# Mutating an antibody Fv against an RlpA family lipoprotein

The target is a septal ring lytic transglycosylase RlpA family lipoprotein from Nitriliruptoria, or possibly one domain of it: MPRPGRQDNTGRGGSARVRGRRTACGTVFDPAELTLASRELKCGTRVRITGPTAASVDATVTDWAPAEWTGRRFDLSQATFESIHHLGAGVIDVTVTVRD

The starting binder is an antibody Fv: VH: EVQLQESGPSLVKPSQTLSLTCSVTGDSITNGKWSWIRKFPGNKLEYMGYINSGGGTVYHPSLKSRISITRDTSKNQYYLQLNSVTTEDTATYYCASLPRGVWGAGTTVTVSS VL: DIVLTQSPATLSVTPGDSVSLSCRASQSISNVLHWYQQKSHESPRLLIKYASYSASGIPSRFSGSGSGTDFTLSINSVETEDFGMYFCQQRYGSIATFGGGTKLEIK

Folding the sequences together gives this model.
């Protein structure tokens, strides 16, 4: 079967601040690393994340979350979030595009 | 490894425009946001502003009337222009990617007759 | 502007002493507070990120704590290479700001 082309995945993204916990991908969470959590993308997937003002940043999927009841599709590390919007906004709309 | 390097004149006369270049290696300036910061002789740090991945800018309000941050994505460089300088603009100027925690070495600019 | 007030302005100590440096924000900035060391003629060196996370390669004698408006940088058993300027920085707001600095000097 042909592999699907590049995906655009939109949803709400928040920031994660839990220090030192082990991620679902077997890493230790660090809010200053350019990372995100996704229920859909596999560990190690490289993505470009585009925020509300068309600002973008590259990051790596390192965790599985957030839970669906939260209403968020992605959790961004604080460094990832602040690369595209100020952290005081709390939750923003993002588009996540898989990169080669 | 991301690296930043400032370049430009070390001496500028009052009322002229200060122009600096930041050359970036190890990542594209279309990824994330890229800042200018300066340190005055009294060890005070001032955040001047940034340019984001899409070319949008945000400036410190005290500088907004005379600052411009631009870029050339083909050269992977971004630039600082500060118009109508006075001796109070004498400082060491840094380019930086603050979310990455990476700073250039800094370049000292003296504004003097 | 979010104002960061650092205290004391100068802290005189003997090597081996343990010290705490204070940074107070004019409004809540959650944990978005970073600590830098800067020695003469050098770029700022990131010590602590997001209030309590050590930057890569930073000695364990440096630690950070706090949230909201009150933040502390602690240095357990000061070494001779630790003397210099210390700055806090916030990036919670749309414009980053720095504190006025604390000078750590030998007594």
């Amino acid at each position: 079967m042909p592999r699907p082309g590049r995906q655009d995945n939109t949803g709400r993204g928040g920031s994660a601040r839990v220090r030192g916990r082990r991620t679902a991908c077997g890493t230790v969470f660090d809010p200053a690393e350019l990372t995100l959590a996704s229920r859909e993308l596999k560990c190690g997937t490289r993505v470009r994340i585009t925020g509300p003002t068309a600002a973008s940043v590259d990051a790596t999927v390192t965790d599985w979350a957030p839970a669906e009841w939260t209403g968020r599709r992605f959790d961004l590390s604080q460094a990832t979030f602040e690369s595209i919007h100020h952290l005081g906004a709390g939750v923003i709309d993002v588009t996540v595009t898989v990169r080669d | 490894e991301v690296q930043l390097q400032e370049s430009g004149p070390s001496l500028v006369k009052p009322s002229q425009t200060l122009s600096l270049t930041c050359s970036v290696t190890g990542d594209s300036i279309t990824n994330g946001k890229w800042s200018w910061i300066r340190k005055f002789p009294g060890n005070k740090l001032e955040y001047m502003g940034y340019i984001n991945s899409g070319g949008g800018t945000v400036y410190h309000p005290s500088l907004k009337s005379r600052i411009s941050i631009t870029r050339d994505t083909s050269k992977n460089q971004y630039y600082l222009q500060l118009n109508s300088v006075t001796t109070e603009d004498t400082a060491t100027y840094y380019c930086a990617s603050l979310p990455r925690g990476v700073w250039g070495a800094g370049t000292t600019v003296t504004v003097s007759s | 502007d979010i104002v960061l007030t650092q205290s004391p302005a100068t802290l005189s100590v003997t090597p081996g002493d343990s010290v705490s440096l204070s940074c107070r924000a004019s409004q809540s900035i959650s944990n978005v507070l970073h600590w830098y060391q800067q020695k003469s003629h050098e770029s700022p060196r990131l010590l602590i990120k997001y209030a309590s996370y050590s930057a890569s390669g930073i000695p364990s004698r440096f630690s950070g704590s706090g949230s909201g408006t009150d933040f502390t940088l602690s240095i357990n058993s000061v070494e001779t290479e630790d003397f210099g300027m210390y700055f806090c920085q916030q990036r919670y707001g749309s414009i980053a700001t720095f504190g006025g600095g604390t000078k750590l000097e030998i007594k």

The site spans a helical stretch and adjoining loop (Gln78 to Gly88), a strand around Ala55, and loops around Arg19 and Pro31. Binder residues carry H: or L: for the heavy or light chain, target residues have no prefix, and numbering is sequential along each chain.

All structures and binding changes here are computed predictions, unconfirmed by measurement. Each trial mutates the baseline, meaning the best design so far.

## Around Glu82 and the strand

Trial 1 changes H:proline 99 to serine, L:tyrosine 50 to serine and L:serine 52 to isoleucine. H:Pro99 rests against target Glu82, while L:Ser52 has no lasting contact. L:Tyr50 lies against Pro31, Ala32 and Gln78 and hydrogen-bonds to Glu82 and the Ala79 backbone. The variant is predicted to bind worse. Its placement is uncertain, but losing the well-connected tyrosine is a plausible cause.

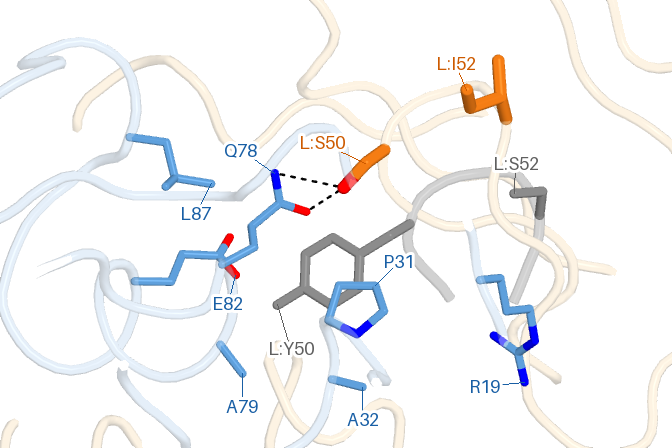
L:tyrosine 50 to serine and L:serine 52 to isoleucine near Pro31, Gln78 and Glu82, with old side chains gray, new ones orange and target residues blue. These views use one predicted model apiece and draw its polar contacts as dashes; the discussion ignores those that don't recur across predictions.

Trial 2 changes H:glycine 54, which grazes target Ala54, to alanine, and H:leucine 98, which has no stable contact, to serine. Where these mutations are made, predicted affinity is preserved, and the baseline stays. The new methyl meets target Ala54, while H:Lys33 settles against Ser83 and L:Arg91 against Glu82, without evident net benefit.

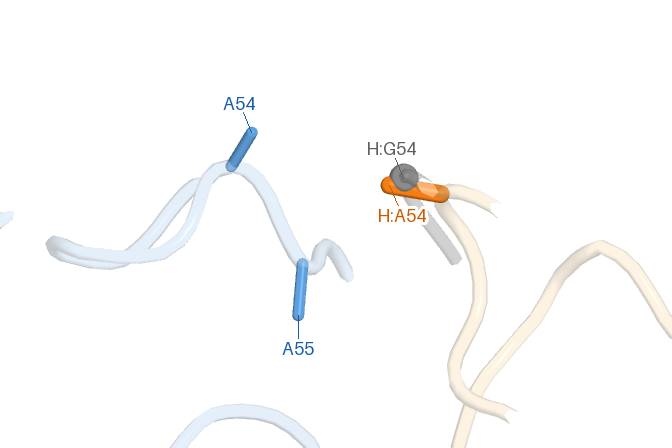
H:glycine 54 to alanine beside target Ala54 and Ala55.

Trial 3 changes L:arginine 91, which forms a salt bridge with Glu82, to glutamine. With this mutation, the binder is expected to bind less avidly. No reliable structure emerges, but a neutral amide cannot keep the charge pairing.

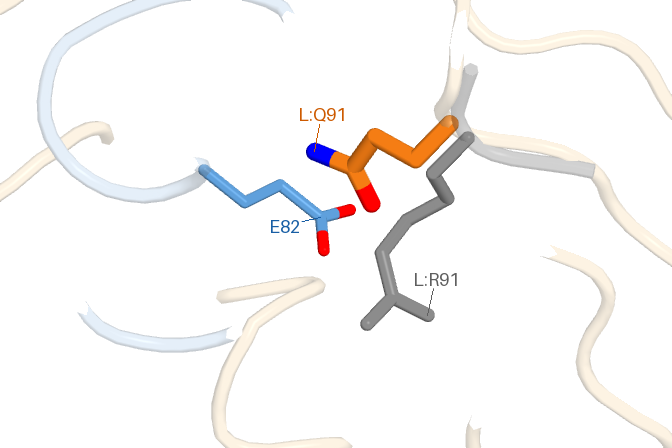
L:arginine 91 to glutamine beside target Glu82.

Trial 4 changes the same Glu82 partner, L:arginine 91, to lysine. The substitution reduces predicted affinity, again leaving the geometry unresolved. Since lysine is also positive, the position probably needs arginine's reach or its flat guanidinium group.

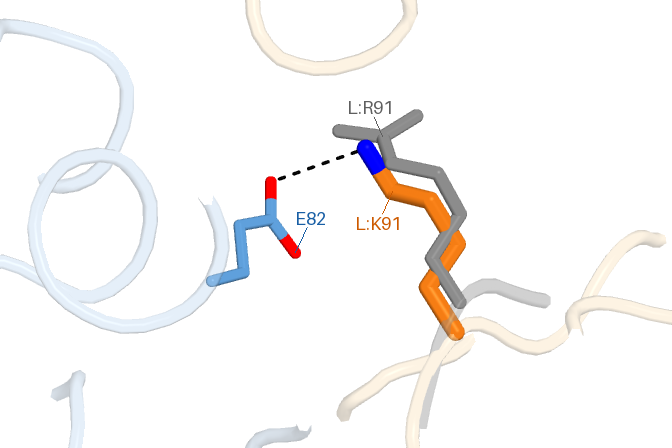
L:arginine 91 to lysine beside target Glu82.

Trial 5 changes H:asparagine 52, which sits against Ala55, to glutamine. Our model suggests that recognition is essentially unaffected, so asparagine stays. The longer amide keeps that contact and hydrogen-bonds to the Thr53 backbone, a gain perhaps offset by the cost of ordering a flexible side chain.

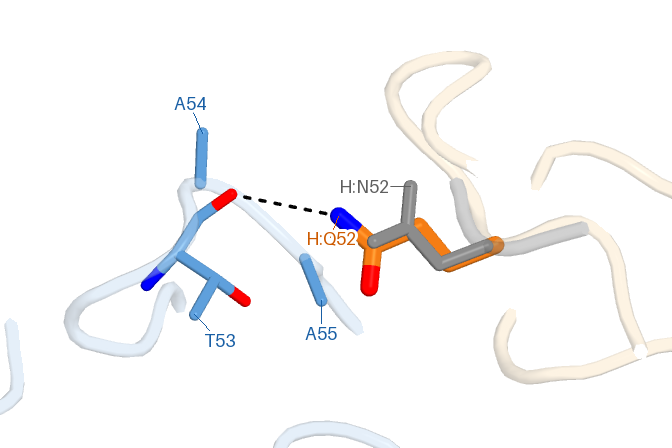
H:asparagine 52 to glutamine near target Thr53 and Ala55.

## The loops at Arg19 and Pro31

Trial 6 changes L:tyrosine 53 to leucine and L:tyrosine 92 to aspartate. The former leans on Arg19 and Pro31; the latter contacts Leu87 and Gly88, with a backbone hydrogen bond to Gly88. Binding is expected to decrease relative to the baseline. The new contacts are unknown, and either lost ring could be responsible.

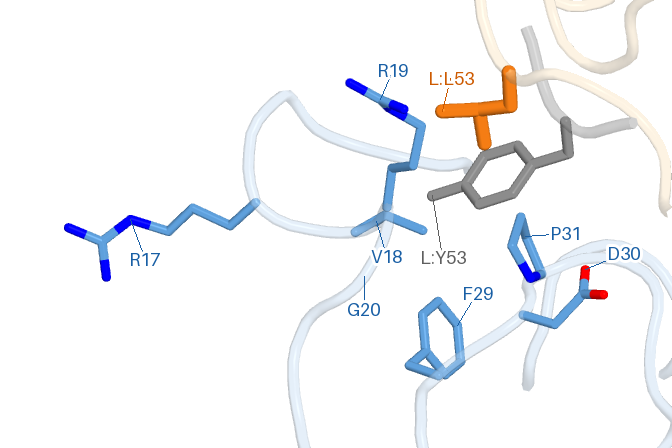
L:tyrosine 53 to leucine near target Arg19 and Pro31.

Trial 7 changes H:lysine 33 to glutamine, L:serine 52 to tryptophan and L:tyrosine 53 to arginine. The lysine hydrogen-bonds to the Glu82 backbone, the serine has no regular partner, and the tyrosine covers Arg19 and Pro31. The variant is predicted to bind far worse. It cannot be placed reliably, so repulsion from Arg19, crowding by tryptophan and loss of the lysine's bond all remain possible.

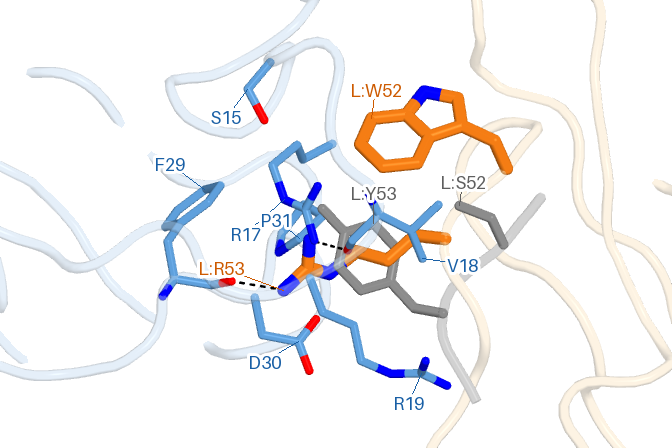
L:tyrosine 53 to arginine and L:serine 52 to tryptophan near target Arg17, Arg19 and Pro31.

Trial 8 changes H:threonine 30 to asparagine, H:serine 53 to isoleucine and L:tyrosine 53 to phenylalanine. The threonine brushes Arg48 and Ser56, the serine hydrogen-bonds to Ser56, and the tyrosine meets Arg19 and Pro31. Where these mutations are made, predicted affinity slips. Each removes a hydroxyl, but without a dependable structure it is only a guess that the serine's matters most.

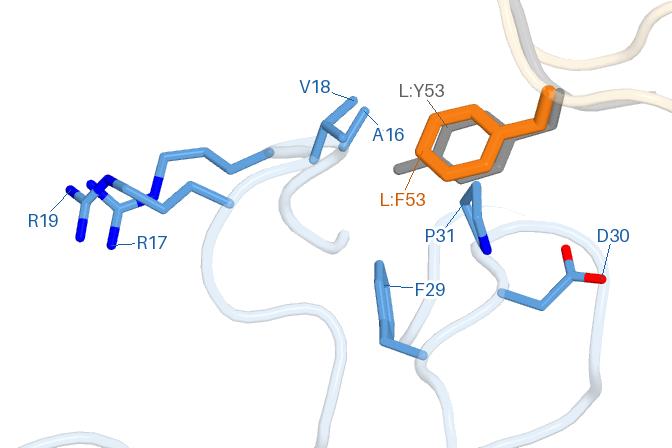
L:tyrosine 53 to phenylalanine near target Arg17, Arg19 and Pro31.

## From Glu82 to Gly88

Trial 9 changes H:proline 99, which contacts Glu82, to leucine. With this mutation, the binder is predicted to bind more avidly and becomes the baseline. Leucine reaches both Glu82 and Ser83, while H:Lys33 gains contact with Ser83 and L:Arg91 nestles against Glu82. A fuller fit to the helix apparently outweighs the loss of H:Asn31's contacts with Asp58 and H:Gly32's backbone bond to Ser56.

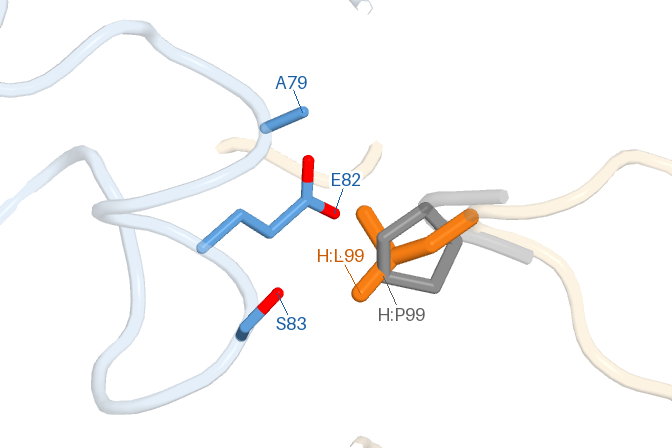
H:proline 99 to leucine near target Ala79, Glu82 and Ser83.

Trial 10 changes H:asparagine 52 to tyrosine, H:serine 53 to isoleucine and H:leucine 99 to histidine. These engage Ala55, the Ser56 backbone, and Glu82 and Ser83, respectively. The substitutions sharply reduce predicted affinity. No trustworthy arrangement results, possibly because strand and helix contacts are disturbed together.

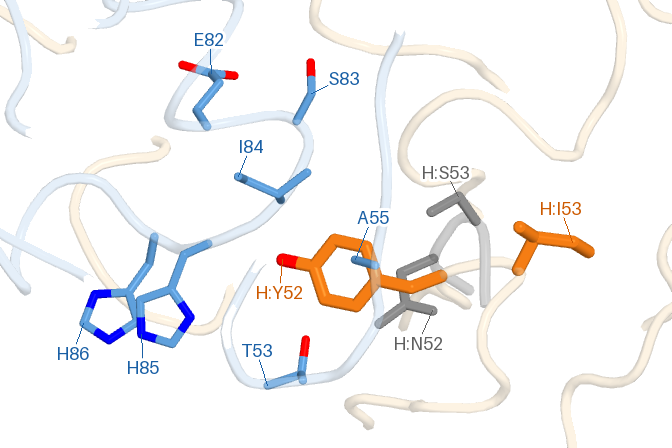
H:asparagine 52 to tyrosine and H:serine 53 to isoleucine, with target Thr53, Ala55 and Glu82 to His86.

Trial 11 changes H:glycine 54 to alanine, L:valine 32 to alanine and L:tyrosine 92 to phenylalanine. The glycine skims target Ala54 and Ala55, and the valine contacts Leu87. The tyrosine lies on Leu87 and Gly88, its backbone bonding to His86 and Gly88. Our model suggests that the combination enhances recognition, and all three carry forward.

H:Ala54 now rests on target Ala54, and L:Ala32 scarcely reaches Leu87. L:Phe92 retains the packing, with backbone bonds to Leu87 and Gly88. The loop may seat better, though no single mutation can take the credit.

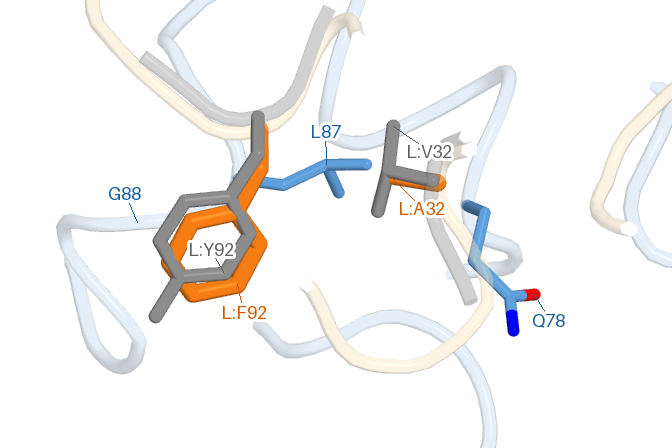
L:tyrosine 92 to phenylalanine and L:valine 32 to alanine near target Leu87 and Gly88.

## Around target Ala32 and His86

Trial 12 changes the framework residue L:lysine 49 to arginine, and L:serine 94 to glutamine. In this baseline they touch target Ala32 and His86, respectively. Binding is expected to increase, and both mutations join the baseline. The partners are unchanged, so the contacts do not explain the gain.

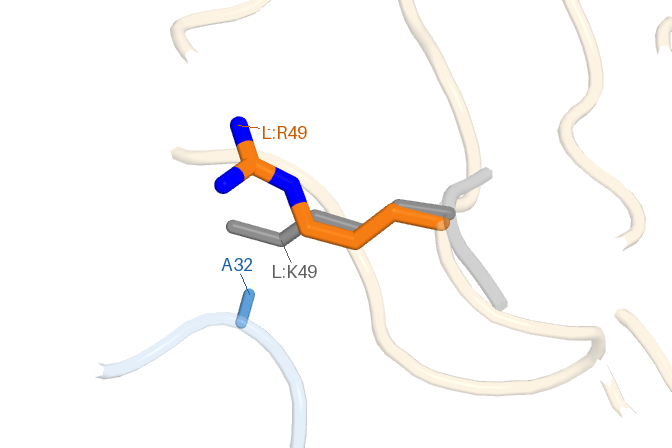
L:lysine 49 to arginine beside target Ala32.

Trial 13 changes L:arginine 49, against target Ala32, to phenylalanine, and L:glycine 93, just within reach of His86, to aspartate. The variant is predicted to bind worse. Both positions keep their contacts, but L:Tyr50 loses target Ala32 and H:Lys33 loses Ser83. Removing a positive charge near Asp30 may contribute, as may restricting a flexible glycine position.

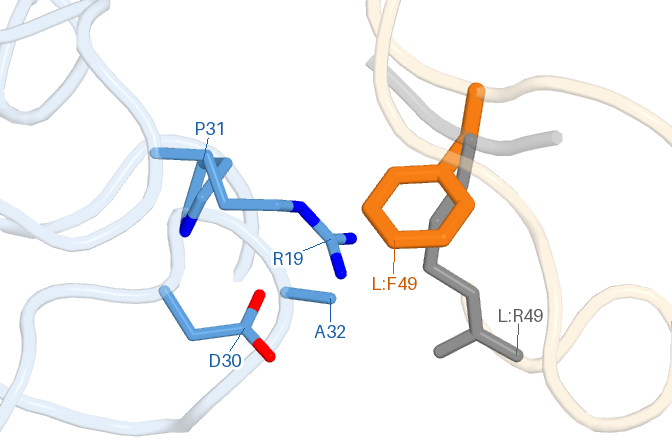
L:arginine 49 to phenylalanine near target Asp30 and Ala32.

Trial 14 changes L:tyrosine 50 to leucine. The tyrosine spans target Pro31, Ala32 and Gln78 and hydrogen-bonds to Glu82. Where this mutation is made, predicted affinity falls. Leucine retains only Pro31 and Gln78, while H:Lys33 loses Ser83 and L:Phe92 its bond to Leu87. The position probably benefits from a broad ring that also carries a hydrogen-bond donor.

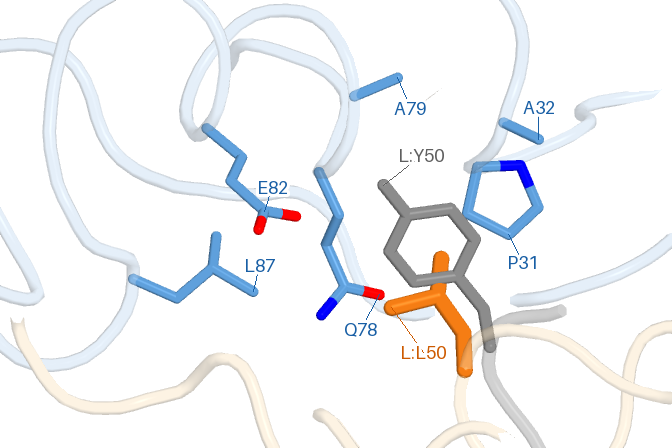
L:tyrosine 50 to leucine near target Pro31, Ala32, Gln78 and Glu82.

## The edges of the site

Trial 15 changes L:asparagine 31, now only grazing Gln78, to aspartate. With this mutation, the binder is predicted to bind much as before, and the baseline stays. Aspartate hydrogen-bonds to Gln78, which may merely repay the cost of drawing a charge out of water.

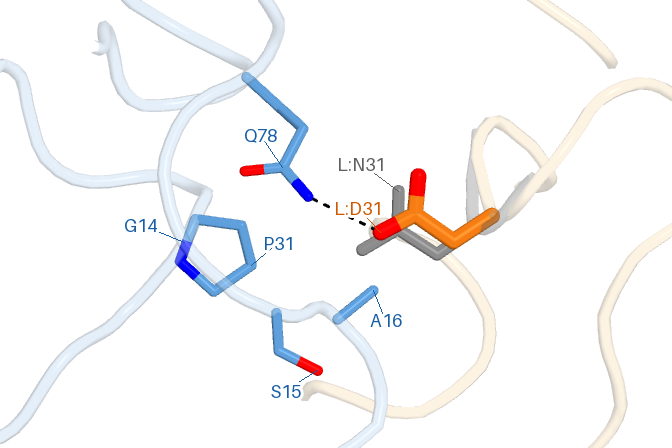
L:asparagine 31 to aspartate near target Pro31 and Gln78.

Trial 16 changes H:asparagine 52 to glycine, L:tyrosine 53 to aspartate and L:phenylalanine 92 to methionine. The asparagine contacts Ala55, and the phenylalanine Leu87 and Gly88. The tyrosine now covers Arg19, Asp30 and Pro31 and hydrogen-bonds to the Arg17 backbone. Binding is expected to decrease relative to the baseline.

Methionine keeps the old contacts, but glycine loses Ala55, and aspartate holds only Pro31 while sitting close to Asp30. L:Ser52 gains a bond to Arg19, and H:Lys33 loses Ser83. Lost packing and like-charge repulsion are plausible causes.

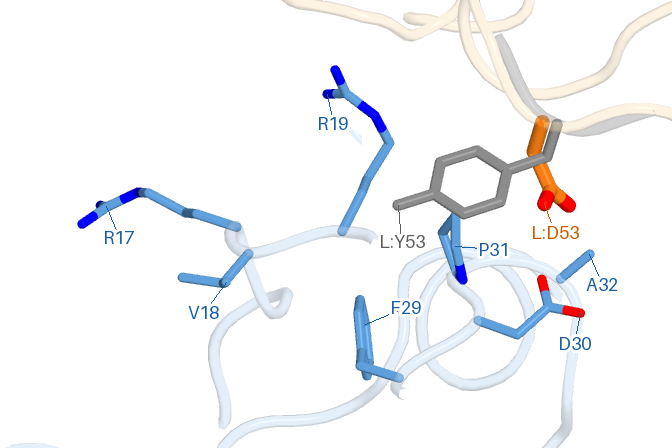
L:tyrosine 53 to aspartate near target Arg19, Asp30 and Pro31.

Trial 17 changes H:alanine 54, which rests on target Ala54, to glutamate. Our model suggests that this hinders recognition. Glutamate only skims the strand, while H:Asn52 loses Ala55, H:Lys33 loses Ser83 and L:Tyr53 loses Asp30. A long, charged side chain seems ill suited to this small nonpolar patch.

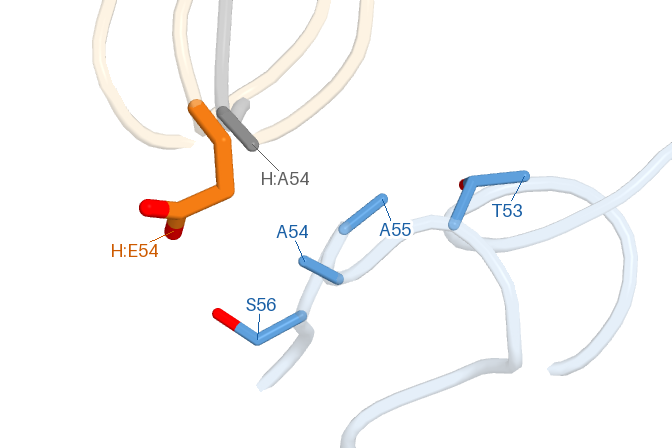
H:alanine 54 to glutamate beside target Thr53 to Ser56.

## The whole interface

The best design, from trial 12, is predicted to bind far better than the start. It carries H:Ala54, H:Leu99, L:Ala32, L:Arg49, L:Phe92 and L:Gln94.

Its sequence is: VH: EVQLQESGPSLVKPSQTLSLTCSVTGDSITNGKWSWIRKFPGNKLEYMGYINSAGGTVYHPSLKSRISITRDTSKNQYYLQLNSVTTEDTATYYCASLLRGVWGAGTTVTVSS VL: DIVLTQSPATLSVTPGDSVSLSCRASQSISNALHWYQQKSHESPRLLIRYASYSASGIPSRFSGSGSGTDFTLSINSVETEDFGMYFCQQRFGQIATFGGGTKLEIK

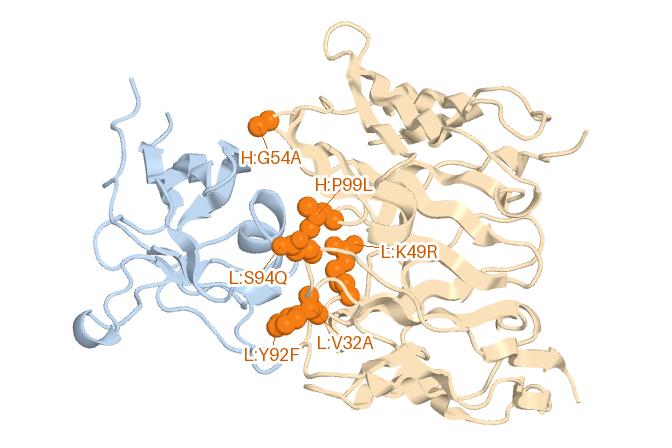
The final complex, with the target pale blue, the binder pale orange and side chains that differ from the start as orange spheres.

The predictions favor surrounding target Glu82 with a salt bridge from L:Arg91, a hydrogen bond from L:Tyr50, a bond to its backbone from H:Lys33, and nonpolar packing from H:Leu99, the only gain isolated to one mutation. They also favor L:Tyr53 over Arg19 and Pro31, and a hydrophobic residue such as L:Phe92 against Leu87 and Gly88. Along the strand, they suit an amide at H:52, serine at H:53 and a small side chain at H:54. H:Ala54, L:Ala32, L:Phe92, L:Arg49 and L:Gln94 are supported only in combinations.

The predictions argue against replacing L:Arg91, even with lysine, trading L:Tyr50 for leucine, or placing glutamate at H:54. Less directly, they discourage replacing L:Tyr53 or H:Ser53, since every such variant fares worse but carries other mutations too.